The target is a DUF1835 domain-containing protein from Bacillota.

Target sequence: MLELCFDINTYHILKILQAENVIDSFHHIIYLYDDLSIGSLNVKNLEERITSLQALKVNYDFHKMIKNYKDMLSQIKNHHQIRIWTSSYAHEKIGFYITCYILYQFKFYDKQIYLCQSAKLHNNKYATMFLNVPDDFIDLMKKSEIINPSQYIKFAEKLIQENAPLRLKINNEIVSVQINYFDDMILSYKKQFPNISDQDLCGDILFDYHKQNFALMRDDIILNRIKYLKNKH

Starting minibinder sequence: SELEKRLEKKFFELGDILRKVAENPELASNDEVKDAIASLLKELKKSDDMYQYFKDAARVVFIDHREDFKEIMRRVRQ

In silico complex, binder last:
Amino acid sequence: MLELCFDINTYHILKILQAENVIDSFHHIIYLYDDLSIGSLNVKNLEERITSLQALKVNYDFHKMIKNYKDMLSQIKNHHQIRIWTSSYAHEKIGFYITCYILYQFKFYDKQIYLCQSAKLHNNKYATMFLNVPDDFIDLMKKSEIINPSQYIKFAEKLIQENAPLRLKINNEIVSVQINYFDDMILSYKKQFPNISDQDLCGDILFDYHKQNFALMRDDIILNRIKYLKNKH
Amino acid sequence: SELEKRLEKKFFELGDILRKVAENPELASNDEVKDAIASLLKELKKSDDMYQYFKDAARVVFIDHREDFKEIMRRVRQ
């Protein structure tokens, strides 16, 4: 069986479960080294995606990313059974949708797909899924379900067609937005706190975004936008 | 590699500290705890995905302790 995930913490938890013989030692575990909530969503043209990430000043090891995509496709081809680990977080949900799209595009119709989806965490005091808590994942494995990936292709196609620079979780939905989405929040905070540092401003925006949406966002994208707005004036 | 093994160890150390703060919220204001988190985050900067993950995880754990998290990030910048 192939174990496929989209978050580095999920990857480490699965590795722990495998070392403890909860997950079979012959299962192959892959973490997709790419945050699909940002940049061009053309996964068939990684050069275009890399260019868009560079424009956002996101500095991946792009050689590692390219190799990781090739390995993921090879493992999908060579396994009949695939278990996908996802959540309500944008990078993991989009990872799931894009995987379903890839299965369709490469005509991998012979695969049996299992889905493990972590429950939405409404109370941040109990956000144990970020803190290497294997027991919660054992329960998710027992509740895994066989899915038809074709039911999710339209969600992937919509996000690909929109091809926005950011995909955010807003009101429990993945929403494509432009790079200026946070500008009104940034300017409002600067008006209320004229001497706030860029780092503190970024932190306050990300705290408010998380409280409103139970959602995550990279600070470097917000920091770059704060700097852009300063230079515009 | 030796770097990867060291970073993996720091990854798990930071996860353990953040779990303790989530279970004992009074630790969020403890100066030695904030220093430990900042020190581990500094070391994890060498891995973008580990660093981004733990900044987000710390923000989640510190959701009711915003000023303490901002202090941690100031120490990371030093």
């Amino acid at each position: 069986m192939l174990e496929l995930c989209f978050d580095i913490n999920t990857y480490h938890i699965l590795k722990i479960l495998q070392a403890e013989n909860v997950i079979d030692s012959f299962h192959h575990i892959i973490y997709l080294y790419d945050d699909l909530s940002i940049g061009s969503l053309n996964v068939k043209n990684l050069e275009e995606r890399i260019t868009s990430l560079q424009a956002l000043k996101v500095n991946y090891d792009f050689h590692k990313m390219i190799k990781n995509y090739k390995d993921m496709l090879s493992q999908i081809k060579n396994h009949h059974q695939i278990r996908i680990w996802t959540s309500s977080y944008a990078h993991e949900k989009i990872g799931f949708y894009i995987t379903c799209y890839i299965l369709y595009q490469f005509k991998f119709y012979d695969k049996q797909i299992y889905l493990c989806q972590s429950a939405k965490l409404h109370n941040n005091k109990y956000a144990t899924m970020f803190l290497n808590v294997p027991d919660d994942f054992i329960d998710l494995m027992k509740k895994s379900e066989i899915i038809n990936p074709s039911q999710y292709i339209k969600f992937a196609e919509k996000l690909i067609q929109e091809n926005a620079p950011l995909r955010l979780k807003i009101n429990n939905e993945i929403v494509s937005v432009q790079i200026n989405y946070f500008d009104d929040m940034i300017l409002s905070y600067k008006k209320q706190f004229p001497n706030i540092s860029d780092q503190d401003l970024c932190g306050d925006i990300l705290f408010d975004y998380h409280k409103q949406n139970f959602a995550l966002m990279r600070d470097d994208i917000i920091l770059n936008r704060i700097k852009y707005l300063k230079n515009k004036h | 590699s030796e770097l990867e093994k060291r970073l993996e160890k720091k990854f798990f150390e930071l996860g353990d500290i953040l779990r303790k703060v989530a279970e004992n919220p009074e630790l969020a204001s403890n100066d030695e705890v904030k220093d430990a988190i900042a020190s581990l985050l500094k070391e994890l900067k060498k891995s973008d995905d580990m660093y981004q993950y733990f900044k987000d995880a710390a923000r989640v754990v510190f959701i009711d302790h915003r000023e303490d998290f901002k202090e941690i990030m100031r120490r990371v910048r030093q």

All structures and binding effects described here are computed by a model rather than measured.

The first step mutates the binder from Y to K at position 53, in helix 4, and predicted binding is much weaker. Y53 lies against target residues I8, N9 and F130 and hydrogen bonds to N9 and the F130 backbone. With lysine, the model cannot place the binder reliably, probably because a flexible, charged chain is a poor substitute for a ring in this largely nonpolar site. The starting design remains the parent sequence.

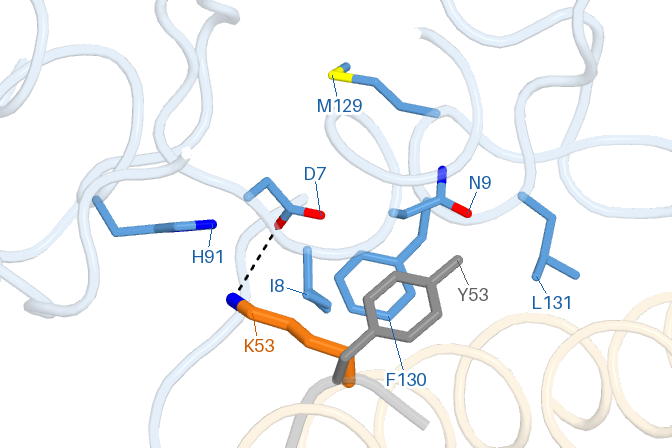
Y to K at position 53, with the old side chain in gray, the new one in orange and target residues, including I8, N9 and F130, in blue. Here and below, any dashes link polar atoms that lie close in one sampled model; the text counts only contacts that most of the models share.

Combining V to W at position 61 with R to Y at position 74 is predicted to impair binding. In helix 4, V61 touches target L131, whereas W61 meets target Y126. In helix 5, R74 forms a salt bridge with target D200, whereas Y74 finds no lasting partner. The binder shifts, and its V60 leaves target F130. Added bulk or lost charge could be responsible, and neither mutation is kept.

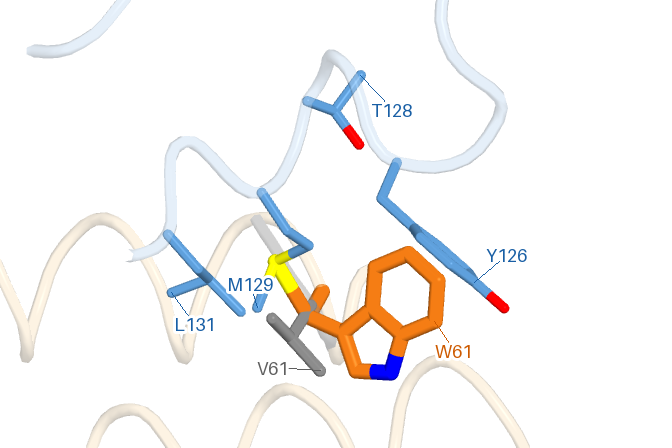
V to W at position 61, near target Y126 and L131.

Mutating D to R at position 49, in helix 4, leaves predicted binding about the same. Both side chains rest against target Y31 and Y33. Arginine adds a hydrogen bond to Y31 but brings positive charge close to target R218, so the effects may cancel. D49 stays.

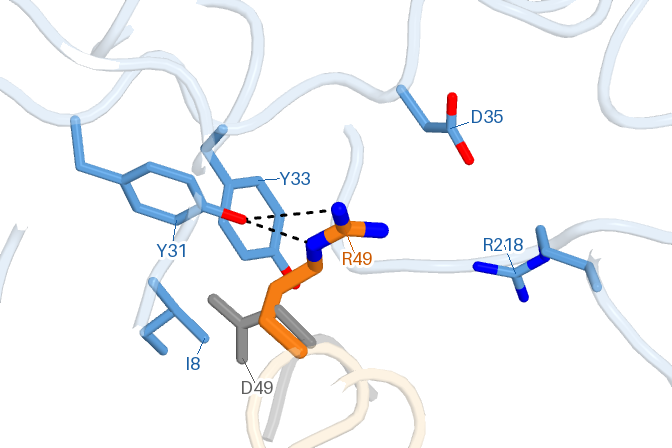
D to R at position 49, with target Y31, Y33 and R218.

The next step pairs Q to N at position 52 with Y to D at position 53, and predicted binding is weaker. In the parent sequence, Q52 contacts target R218 while Y53 covers target I8, N9 and F130. The variant has no dependable binding geometry and is discarded. Loss of the ring is a plausible cause, although N52 may contribute.

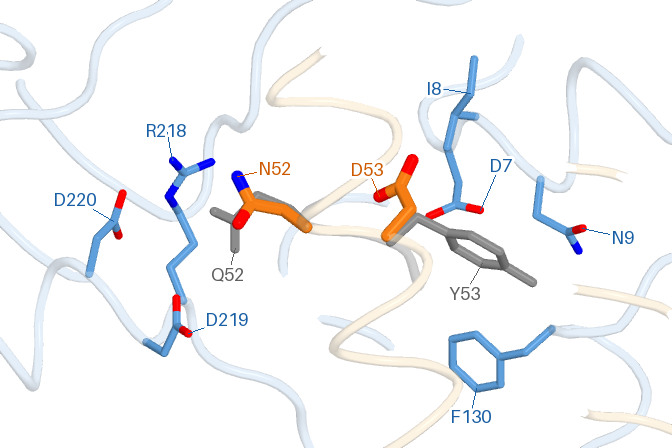
Q to N at position 52 and Y to D at position 53, overlaid on the parent's pose near target I8, N9, F130 and R218.

With F to W at position 11 and K to F at position 70, predicted binding is essentially unchanged, but the binder sits differently. F11, in helix 1, contacts target I8 and H12, whereas W11 meets target T128. K70, in helix 5, touches target D200 and forms a salt bridge with D204, whereas F70 makes no consistent contact. This result says little about either mutation in the original orientation, and neither is retained.

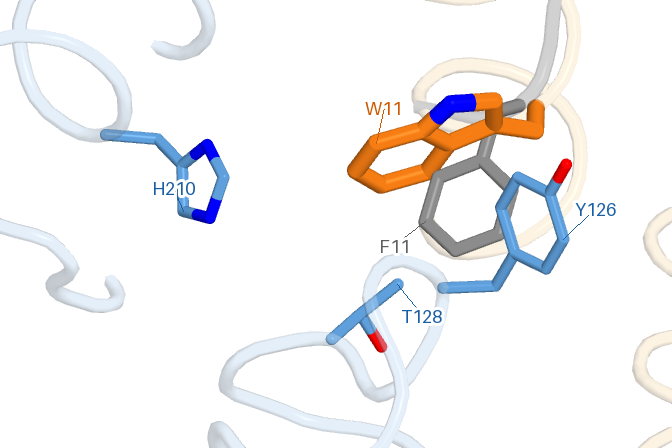
F to W at position 11, with the old binder overlaid on the new pose near target Y126, T128 and H210.

Changing R to W at position 66, in helix 5, is predicted to impair binding. R66 lies against target F207 and forms salt bridges with D204 and D208, despite the nearby positive charge of target K211. With tryptophan, the binder's placement becomes uncertain, suggesting that an aromatic surface cannot replace those charge pairs. R66 is kept.

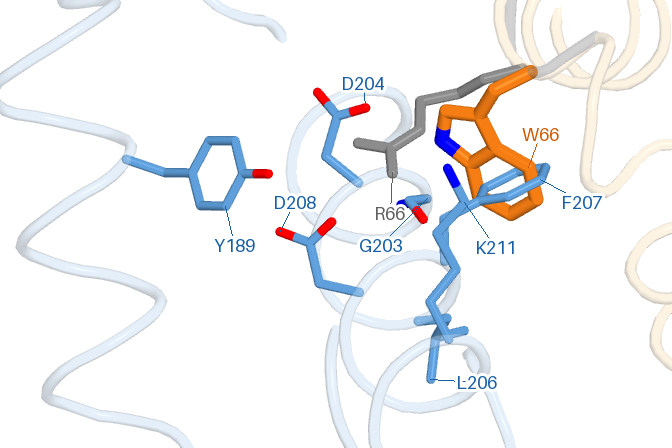
R to W at position 66, overlaid on the parent's pose beside target D204, F207 and D208.

Predicted binding is weaker after D to S at position 48 and M to V at position 50, both in helix 4. D48 forms a salt bridge with target R218, while M50 only grazes target H12. The variant cannot be positioned reliably and is dropped. Serine removes a charge and valine is less suited to a helix, so either could matter.

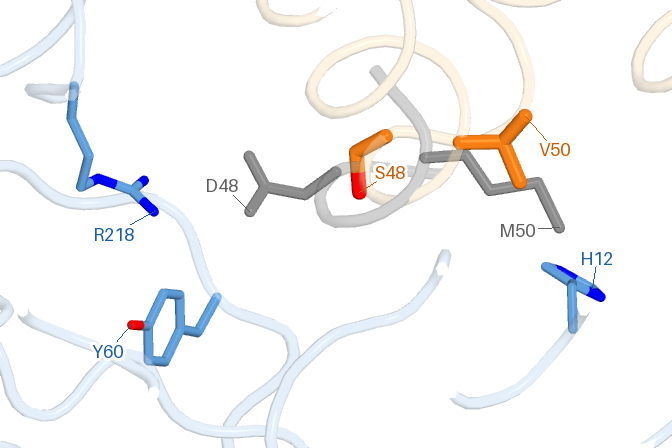
D to S at position 48 and M to V at position 50, with target H12, Y60 and R218.

Together, F to I at position 69 and K to N at position 70 are predicted to impair binding severely. These helix 5 residues supply a ring against target F207 and a positive charge beside target D200 and D204. Without them the model finds no convincing arrangement, though this step cannot separate their contributions. The parent sequence stands.

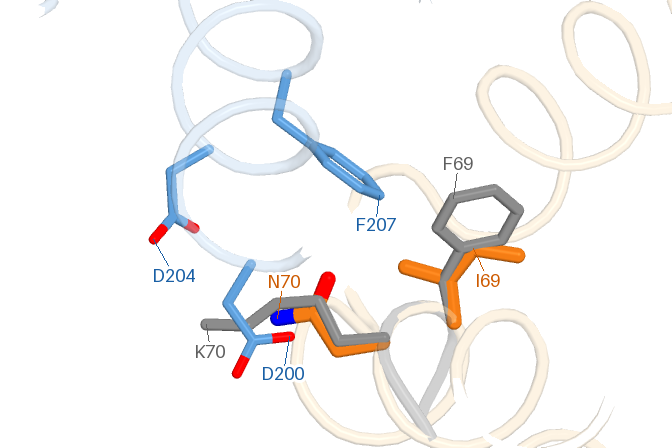
F to I at position 69 and K to N at position 70, overlaid on the parent's pose near target D200, D204 and F207.

Mutating D to N at position 56, in helix 4, is predicted to improve binding greatly. Both side chains lie against target L216, so the contacts alone do not explain the gain. Asparagine is similar in size but neutral, and it may cost less to shield from water beside a leucine. This variant becomes the parent sequence.

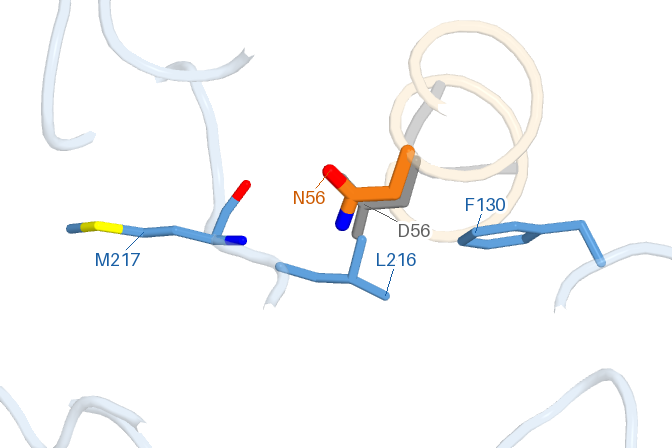
D to N at position 56, with target F130, L216 and M217.

The next step changes F to T at position 11, and predicted binding is much weaker. In the parent sequence, this helix 1 ring spans target I8, N9 and H12. Threonine is probably too small and polar to cover that surface, and the variant's placement is uncertain. F11 stays.

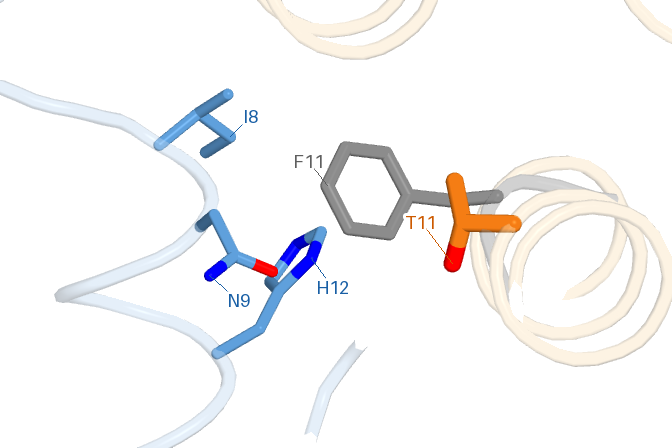
F to T at position 11, facing target I8, N9 and H12.

On its own, K to N at position 70 is predicted to impair binding sharply. Asparagine still touches target D200, but the salt bridge with D204 disappears, and binder V60 loses contact with target F130. In this orientation, the acidic patch appears to need a long, positive side chain. K70 is retained.

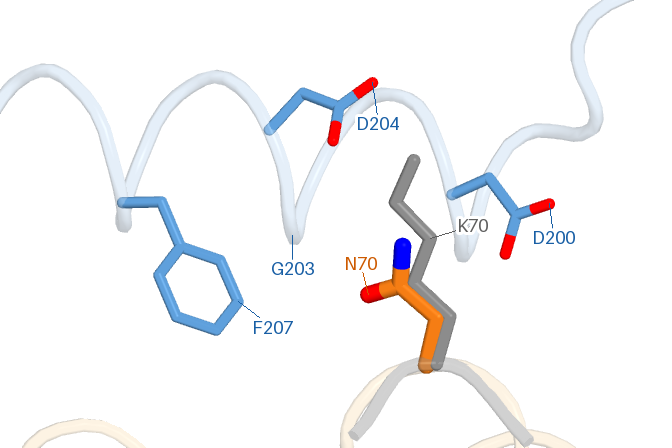
K to N at position 70, beside target D200 and D204.

Pairing K to L at position 34 with Q to R at position 52 makes little difference to predicted binding. Position 34, in helix 3, has no regular target partner with either residue. R52 preserves the contact with target R218 but puts like charges together. Meanwhile, binder D48 trades its salt bridge with R218 for a hydrogen bond and packing with target Y33, and binder M50 settles against target H12. Gains and losses may balance, and the parent sequence is unchanged.

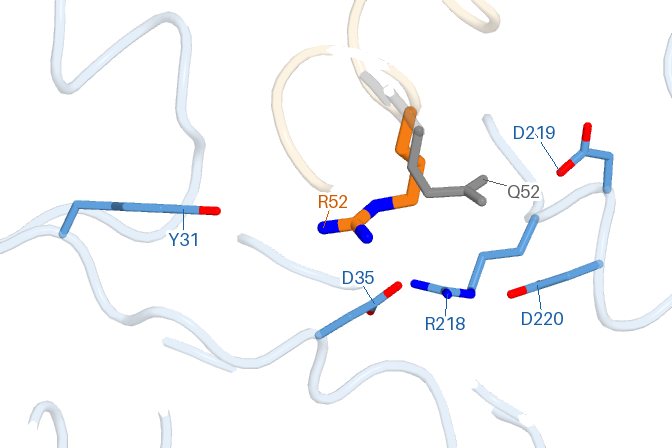
Q to R at position 52, near target R218, D219 and D220.

With I to F at position 63 and K to A at position 70, predicted binding is much weaker. The loop residue I63 sits against target F207, H210 and K211. The variant adopts another orientation, in which F63 meets target I16 and A70 has no stable partner. Losing the lysine could be enough to explain this, so the effect of the larger ring is unresolved. Both mutations are discarded.

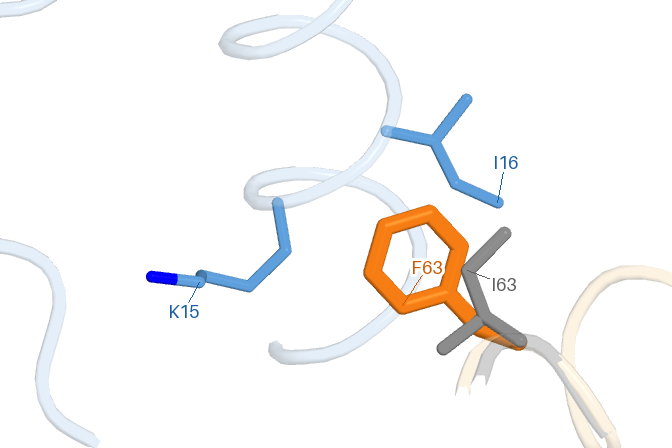
I to F at position 63, with the old binder overlaid on the new pose near target K15 and I16.

Changing Y to I at position 53 is predicted to impair binding greatly. Isoleucine still touches target I8 and F130 and also reaches D7, but it loses the packing and hydrogen bond with N9. Elsewhere, binder D49 leaves target Y31, and binder V60 gains target T128. Hydrophobicity alone seems insufficient here, perhaps because a branched chain lacks the reach and flat face of a ring. Y53 stays.

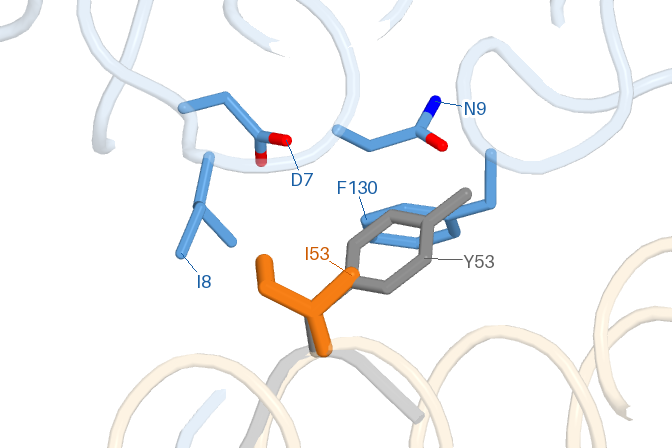
Y to I at position 53, with target D7, I8, N9 and F130.

The next step combines G to K at position 15 with F to Y at position 69, and predicted binding is stronger. G15, in helix 1, hardly reaches target L131, whereas lysine lies along it and hydrogen bonds to target N9 and the N132 backbone. Y69 preserves the ring contact with target F207. Binder R59 gains a hydrogen bond to the target M217 backbone, while binder V60 and I63 lose target F130 and F207, respectively. The lysine contacts may help, but neither mutation is tested alone. Both enter the parent sequence.

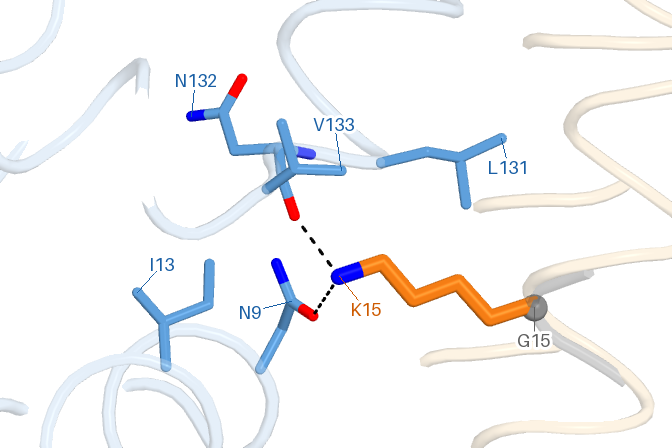
G to K at position 15, near target N9, L131 and N132.

After K to A at position 15 and Y to F at position 53, predicted binding is about the same. A15 touches target F130 but lacks lysine's hydrogen bonds. F53 gives up the bond to the F130 backbone while contacting target D7, I8, N9, M129 and F130. Target L131 gains a contact with binder A22 and loses its backbone hydrogen bond with binder R19. The ring at position 53 thus seems more important than its hydroxyl, although new packing may mask the lost bonds. Neither mutation is carried forward.

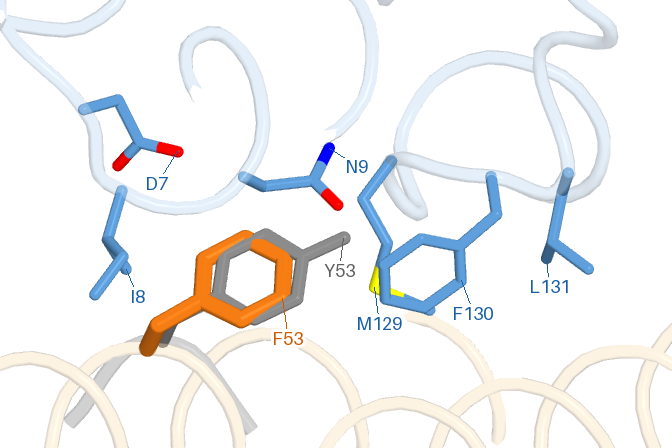
Y to F at position 53, among target I8, N9, M129 and F130.

Mutating A to Q at position 22, in helix 1, has no appreciable effect on predicted binding. Alanine makes no persistent contact, while glutamine reaches target T128. That extra contact apparently adds little, and A22 is kept.

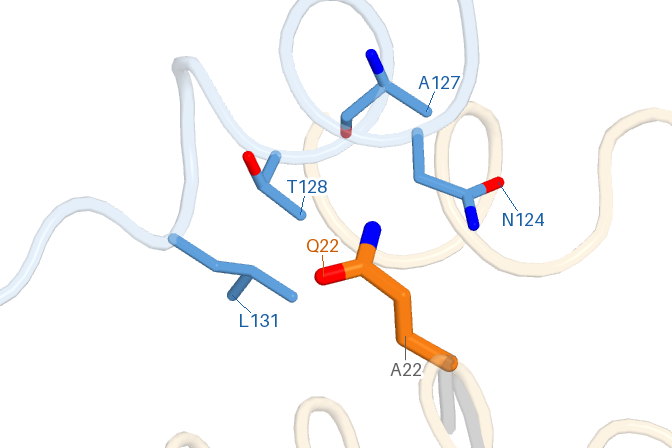
A to Q at position 22, near target T128 and L131.

The best design overall carries G to K at position 15, D to N at position 56 and F to Y at position 69. Its interface is modelled with confidence, and its predicted binding is much stronger than that of the starting design.

Final sequence: SELEKRLEKKFFELKDILRKVAENPELASNDEVKDAIASLLKELKKSDDMYQYFKNAARVVFIDHREDYKEIMRRVRQ

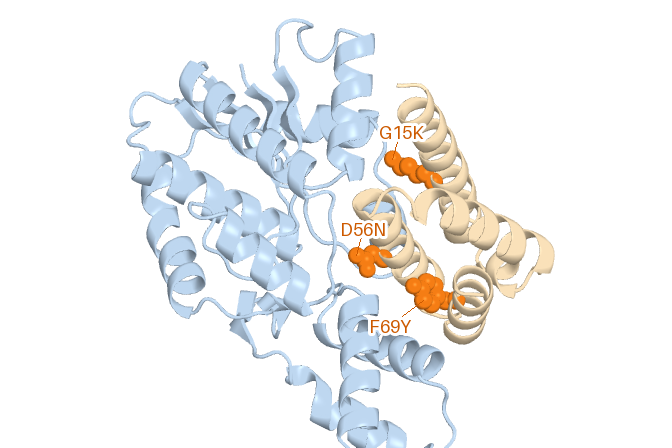
The final complex, with the target in pale blue, the binder in pale orange and the side chains that differ from the start as orange spheres.

For this target, the predictions favor aromatic rings at binder positions 11 and 53, covering target I8, N9, H12 and F130. They prefer neutral asparagine to aspartate at position 56, beside target L216, which is the clearest gain from a single mutation. They also favor long, positive side chains at positions 66 and 70, facing target D200, D204 and D208. Evidence from paired mutations is less direct, but it supports lysine at position 15 together with tyrosine at position 69, and keeping binder D48, V61, I63 and R74. The changes to avoid are charged or branched replacements for the ring at position 53, a small polar residue at position 11, and loss of positive charge opposite the acidic patch while the binder holds this orientation.